# A nanobody against adenosylmethionine decarboxylase

The target was adenosylmethionine decarboxylase from Hyphomicrobiales.

Target sequence: MNNARFLTDSRRIIKALRQASKDAHANLLAVHHHIFTPDGGVTAFALLAESHISIHTWPESSYAALDIFMCGACDPLACLPALTSALLPSRLVITRVMRGIASCEALALASD

Starting nanobody, numbered sequentially along the chain: EVQLVESGGGLVQAGGSLRLSCVASGISLINSLLAWYRQPPGNERDWVATIYRDMTAYADSVKGRFTVSRDNAKNTLYLQMNSLEPEDTATYYCWDGLVDIWGQGTLVTVSS

Structure prediction before any mutation:
């Protein structure tokens, strides 16, 4: 089921951020969110030790953008099963950026 | 040349089972982010299941009935579909998210 309705579900999104952090073996420090009017778009941020996950949703465009930045032994791709289950994207575009000196990786994700 | 080729689709009665295969060539499926999508006739493409390493996730509509798996030695992704229902009728596609490639699709028709 494609999923524009879940782009306003802040509880589902936050639960997915917590699960994604656990799946990547990251140390979750805090989760913050804000819900925007009038369309109910959500910005959420998971603060992790030396890492983060962010999501922005645009329900009016059926669009979400995510950033996953992780260092060390954490694997940002391990976040994707939980995030895919939460957002039910019809299409997902993944851009990977290696940060060679710090052994860090950033994923930029776009969902339809 | 990088390719994904699905097979195993066909006509099945409601309550039946099918196993879909997706064979990769030109890339290794080890450590890739892999998914099954389906497109019902006249509808948008829907996410079905994702596998990354030992992690799996499923759409609620298929949870408990479908199982995604990978055979690394055969470089093949599988979708085991049990307890099929008419609403499972769709063209099923495999997707590799790291290289953003799709198979050609295999048609599954579930009759009542």
């Amino acid at each position: 089921m494609n999923n524009a309705r879940f782009l306003t579900d802040s509880r589902r999104i936050i639960k997915a951020l917590r699960q994604a952090s656990k799946d990547a073996h990251a140390n979750l420090l805090a989760v913050h969110h804000h819900i925007f009017t009038p369309d109910g778009g959500v910005t959420a941020f998971a603060l992790l030790a030396e890492s983060h996950i962010s999501i922005h949703t645009w329900p009016e465009s059926s669009y979400a953008a995510l950033d996953i930045f992780m260092c060390g032994a954490c694997d940002p791709l391990a976040c994707l099963p939980a995030l895919t289950s939460a957002l039910l994207p019809s299409r997902l575009v993944i851009t990977r950026v290696m940060r060679g000196i710090a052994s860090c990786e950033a994923l930029a994700l776009a969902s339809d | 040349e990088v390719q994904l080729v699905e097979s195993g689709g066909g006509l099945v009665q409601a309550g039946g089972s099918l196993r879909l295969s997706c064979v990769a060539s030109g890339i290794s499926l080890i450590n890739s982010l892999l998914a099954w999508y389906r497109q019902p006739p006249g509808n948008e493409r829907d996410w079905v299941a994702t596998i990354y390493r030992d992690m799996t996730a499923y759409a609620d509509s298929v949870k408990g009935r479908f199982t995604v798996s990978r055979d690394n030695a055969k470089n093949t992704l599988y979708l085991q579909m049990n307890s099929l229902e008419p609403e499972d009728t769709a063209t099923y596609y495999c997707w590799d998210g790291l290289v953003d490639i799709w198979g050609q699709g295999t048609l599954v028709t579930v009759s009542s």

All structures and binding outcomes described here were computed, not measured.

## CDR3 and CDR1

The D100V mutant was predicted to bind more loosely than the starting design, which served as the first reference. In the binder's CDR3, Asp100 had formed a salt bridge with target Arg91. Valine, which has no charge to offer, made no steady contact.

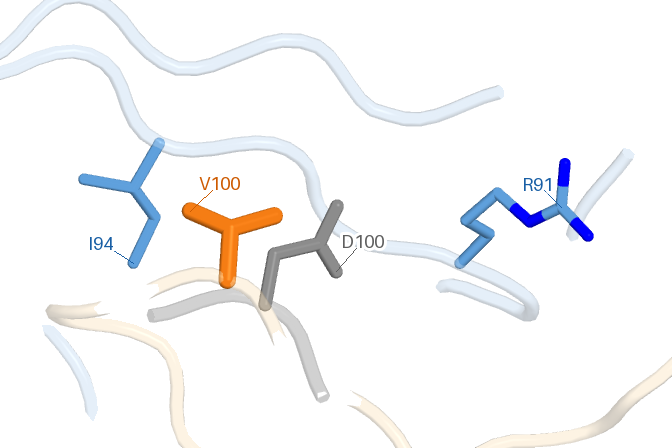
D100V near target Arg91 and Ile94, with the old side chain in gray, the new one in orange and target residues in blue. Here and below, any dashes link polar atoms that lie close in one sampled model; the text goes by what most predictions agree on, which may be fewer bonds.

L33E greatly weakened predicted binding. Leu33, in the binder's CDR1, had rested against target Leu80, whereas the mutant could not be placed reliably on the target. A carboxylate probably gave up too much hydration in this nonpolar setting.

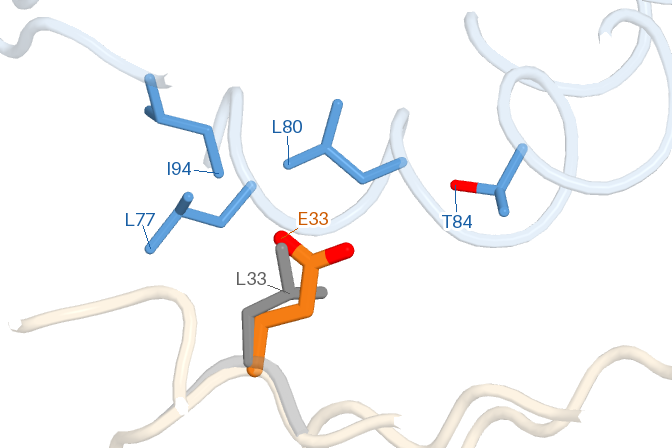
L33E laid onto the earlier design's pose, with target Leu77, Leu80, Thr84 and Ile94.

With W95V, predicted affinity rose, and the mutant became the reference. Trp95 in CDR3 had lain against target Leu92. Valine kept no steady contact, but the binder's framework Arg45 gained a hydrogen bond to the backbone of target Ser90. Removing the bulky ring may have let the binder settle more favorably against this strand.

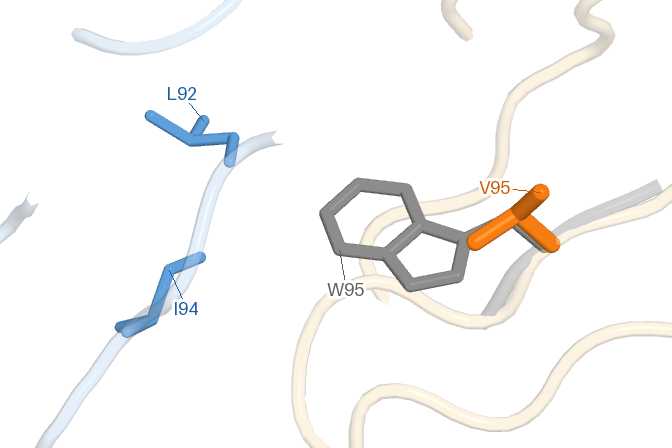
W95V with target Leu92 and Ile94.

## The target's helical surface

M55S appeared to impair binding in the predictions. Met55 in CDR2 had reached target Asp23, Ala78 and Pro81, while serine only grazed Pro81. The short, polar side chain was presumably unable to cover the surface that the long, flexible methionine had.

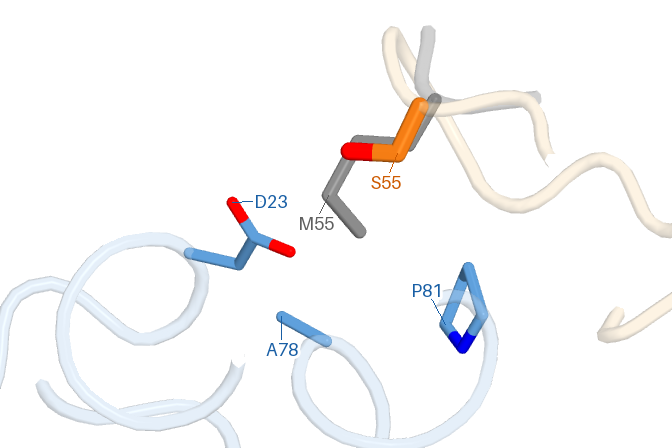
M55S with target Asp23, Ala78 and Pro81.

L33E+L98F was predicted to be far worse than the reference. The binder's Leu33 and Leu98 had contacted target Leu80 and Leu77, respectively, and the mutant had no dependable binding geometry. Since L33E had been very damaging alone, the result said little about phenylalanine at position 98.

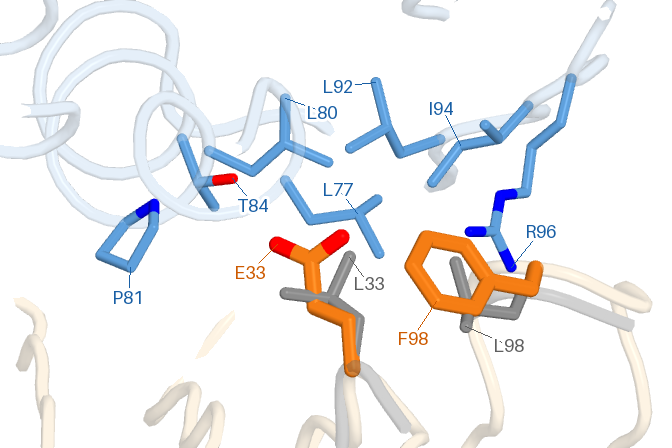
L33E+L98F laid onto the earlier design's pose, with target residues including Leu77, Leu80 and Ile94.

The L98K change hurt predicted binding severely. Leu98 in CDR3 had made a leucine-to-leucine contact with target Leu77, and with lysine the position of the binder became uncertain. A charged tip probably suited this hydrophobic spot poorly, and nearby target Arg96 may have added repulsion.

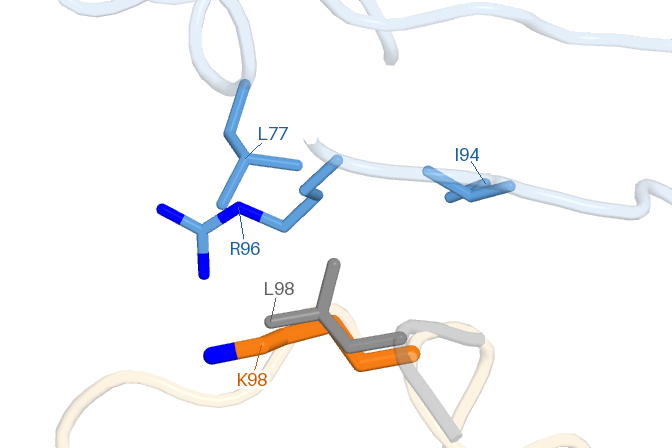
L98K with target Leu77, Ile94 and Arg96.

L33E, now made alone on the reference carrying Val95, was predicted to bind much more loosely. Once again, replacing the leucine that met target Leu80 left no trustworthy model of the complex. The smaller residue at binder position 95 had not made glutamate acceptable.

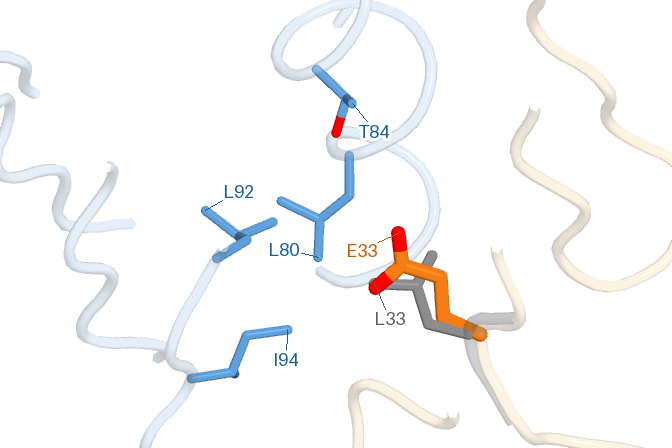
L33E laid onto the earlier design's pose, with target Leu80, Thr84, Leu92 and Ile94.

Y58M left predicted binding essentially unchanged and was not retained. Tyrosine and methionine at this CDR2 position both merely brushed target Ser85, suggesting that the aromatic ring contributed little. A new contact between the binder's Tyr37 and target Arg91 brought no evident benefit.

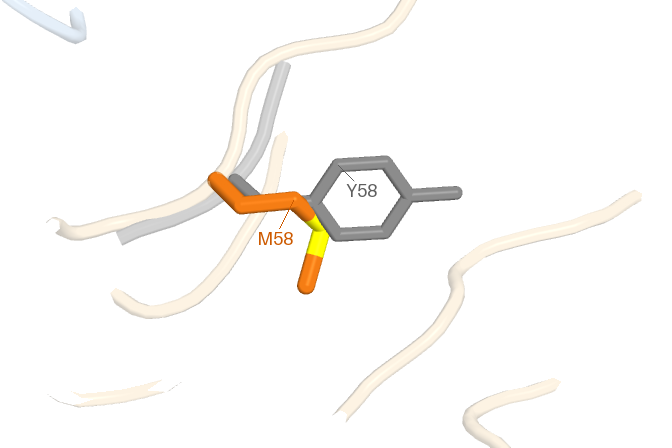
Y58M, with no target residue close enough to be drawn.

## The target's strand and the CDR1 periphery

D100N lowered predicted affinity relative to the reference. Asparagine has nearly the shape of aspartate but is neutral, and the salt bridge to target Arg91 gave way to no lasting contact. Together with the valine mutant, this pointed to charge as the useful property of the binder's Asp100.

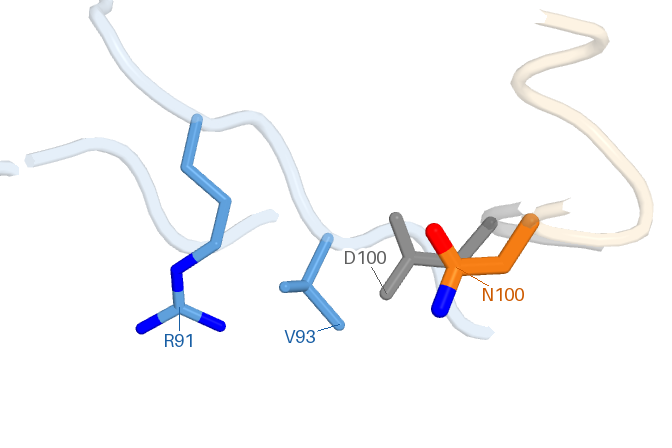
D100N with target Arg91 and Val93.

I30K+D100N appeared to impair modelled binding. Neither isoleucine nor lysine at CDR1 position 30 engaged the target steadily, and Asn100 had only marginal contact with target Arg91. The outcome resembled that of D100N alone, so the missing salt bridge was a sufficient explanation.

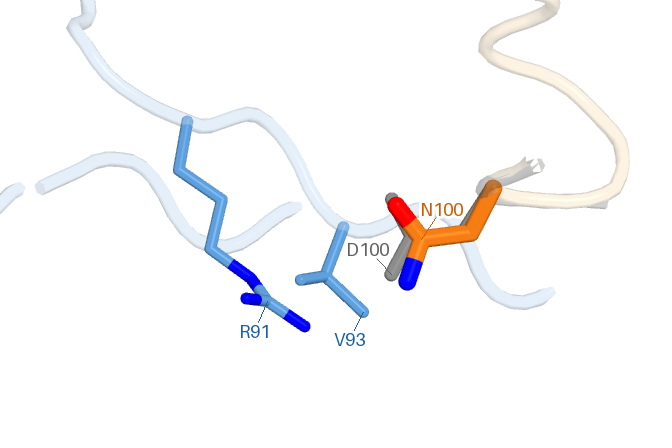
D100N in the I30K+D100N mutant, with target Arg91 and Val93.

N31L+L98S came out far worse than the reference in the predictions. CDR1 position 31 had no steady contact before or after. Ser98 only skimmed target Leu77 and Ile94, where leucine had sat firmly against Leu77. Loss of that hydrophobic contact was the likelier cause, although the edits were not separated.

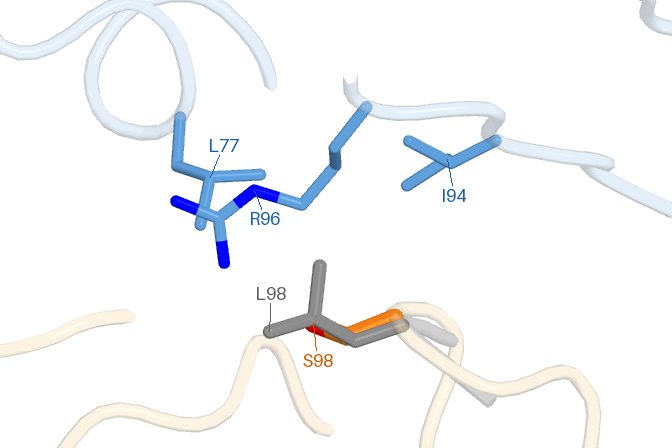
L98S in the N31L+L98S mutant, with target Leu77, Ile94 and Arg96.

The N31Y+D100Q change did great harm to predicted binding. The binder's Tyr31, like the asparagine before it, found no lasting partner. Gln100 traded the salt bridge with target Arg91 for a hydrogen bond to the backbone of target Ile94. The contacts did not explain why this pair fell further than the other mutants lacking Asp100.

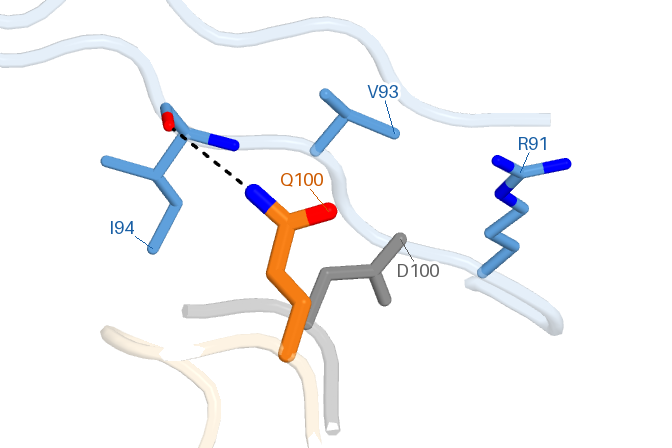
D100Q in the N31Y+D100Q mutant, with target Arg91, Val93 and Ile94.

The S28T+D100N mutant was predicted to bind more loosely. Neither serine nor threonine at CDR1 position 28 held any contact with the target, and Asn100 again lost the pairing with target Arg91. The conservative CDR1 edit showed no sign of compensating.

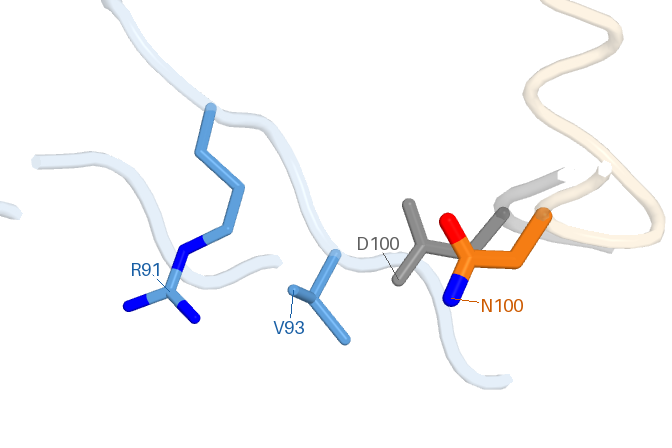
D100N in the S28T+D100N mutant, with target Arg91 and Val93.

## From the Asp75 loop to Leu92

Y52R sharply weakened predicted binding. Tyr52 in CDR2 had hydrogen-bonded to target Asp75 while lying against Asp75, Leu77 and Ala78. Arginine formed a salt bridge with Asp75 and contacted Leu77 and Pro81, but both it and the binder's Met55 lost hold of target Ala78. The new charge pair apparently could not replace the fit of the aromatic ring.

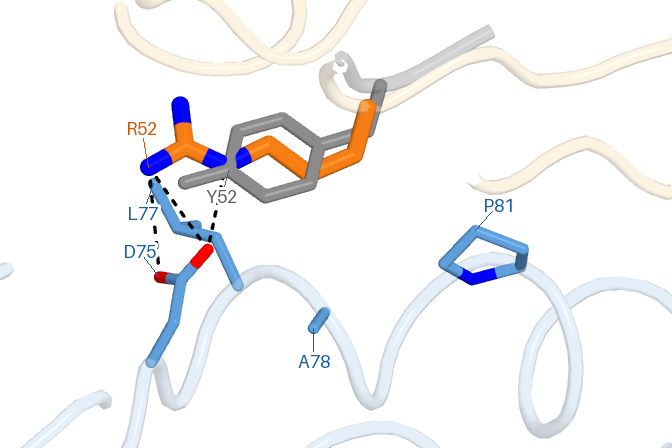
Y52R with target Asp75, Leu77, Ala78 and Pro81.

With L33I+G97H, predicted affinity was raised, and both edits entered the reference. Ile33 kept the contact with target Leu80 and added Leu77. In CDR3, Gly97 had scarcely reached target Leu92 and Ile94, whereas histidine lay against Leu92 and hydrogen-bonded to its backbone.

The binder's Thr50 also gained a hydrogen bond to target Thr84, and its Tyr52 a contact with target Pro81. A closer fit against both helix and strand was a plausible explanation, but neither edit could be credited individually.

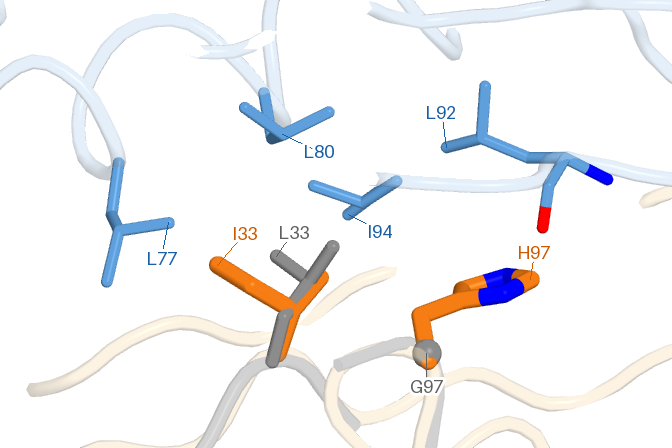
L33I+G97H with target Leu77, Leu80, Leu92 and Ile94.

R53L+Y58R appeared to impair predicted binding substantially. Arg53 in CDR2 had formed a salt bridge with target Asp75, which leucine hardly reached. Arg58 remained as loosely associated with target Ser85 as tyrosine had been, and a new contact between the binder's Leu98 and target Ile94 did not offset the loss. The broken salt bridge was the likelier cause, though a cost from Arg58 could not be excluded.

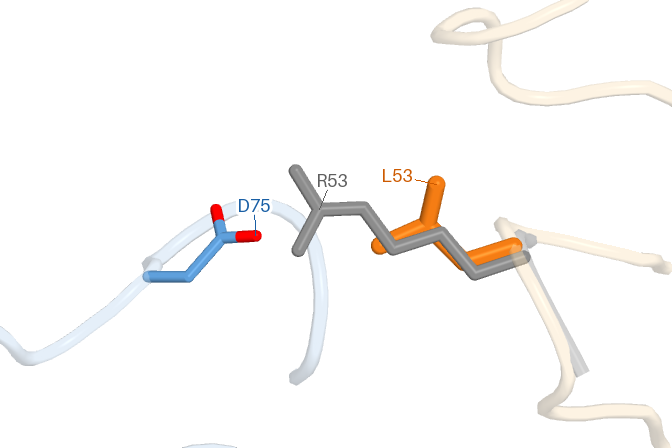
R53L in the R53L+Y58R mutant, with target Asp75.

T50R+Y52M was computed to be far worse than the reference. In CDR2, Thr50 had contacted target Pro81 and hydrogen-bonded to Thr84, while Tyr52 had spanned target Asp75, Leu77, Ala78 and Pro81. No reliable arrangement emerged for the mutant. Arginine may have crowded the helix, and methionine lacks tyrosine's ring and hydroxyl, but their separate effects were unknown.

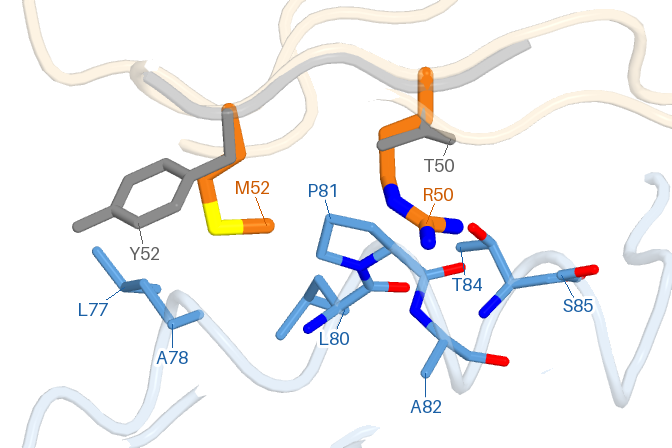
T50R+Y52M laid onto the earlier design's pose, with target residues including Leu77, Ala78, Pro81 and Thr84.

The Y52R change, repeated on the reference carrying Ile33 and His97, hurt predicted binding, though less than before. Arginine again paired with target Asp75 and this time kept contact with Leu77, Ala78 and Pro81, while the binder's Leu98 gained a contact with target Arg96. Even with similar partners it fell short of tyrosine, suggesting that the shape of the ring mattered more than an added charge.

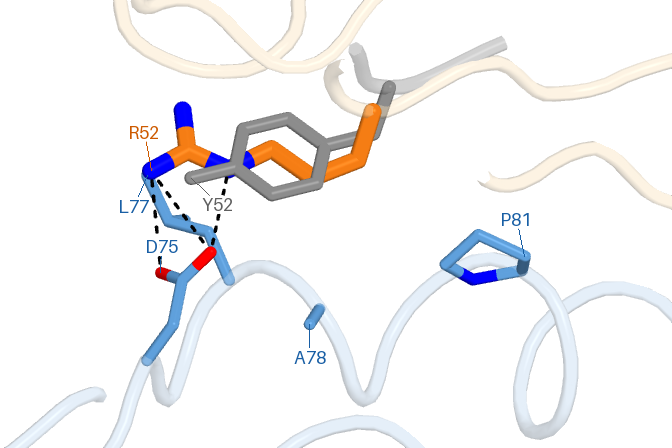
Y52R with target Asp75, Leu77, Ala78 and Pro81.

## The interface as a whole

The best design carried L33I+W95V+G97H. It was predicted to bind far better than the starting nanobody, with a confidently modelled interface.

Final sequence: EVQLVESGGGLVQAGGSLRLSCVASGISLINSILAWYRQPPGNERDWVATIYRDMTAYADSVKGRFTVSRDNAKNTLYLQMNSLEPEDTATYYCVDHLVDIWGQGTLVTVSS

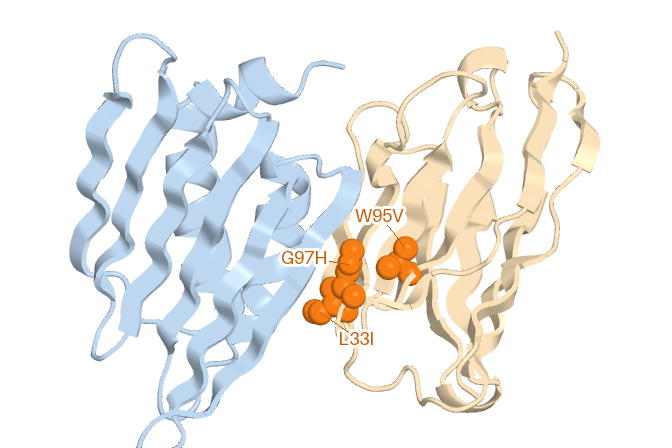
The final complex, with the target in pale blue, the binder in pale orange and the side chains that differ from the start as orange spheres.

The predictions favored a hydrophobic center on the target's helix. Binder positions 33 and 98 were best served by branched aliphatic side chains facing target Leu77 and Leu80, position 52 by tyrosine, and position 55 by methionine reaching target Ala78 and Pro81. Two charge pairs flanked this center: binder Arg53 with target Asp75, and binder Asp100 with target Arg91.

Along the target's strand, valine was preferred to tryptophan at binder position 95, and His97, introduced together with Ile33, supplied a hydrogen bond to the backbone of target Leu92. The binder's Thr50 bonded to target Thr84. Its framework Tyr37, Arg45 and Trp47, none of them edited, covered the target from Thr84 to Ser90, although Arg45 lay near the like charge of target Arg91.

The predictions disfavored glutamate at binder position 33, lysine and probably serine at 98, serine at 55, arginine at 52, and any neutral residue tried at 100. Edits at the peripheral positions 28, 30, 31 and 58 showed no sign of a benefit.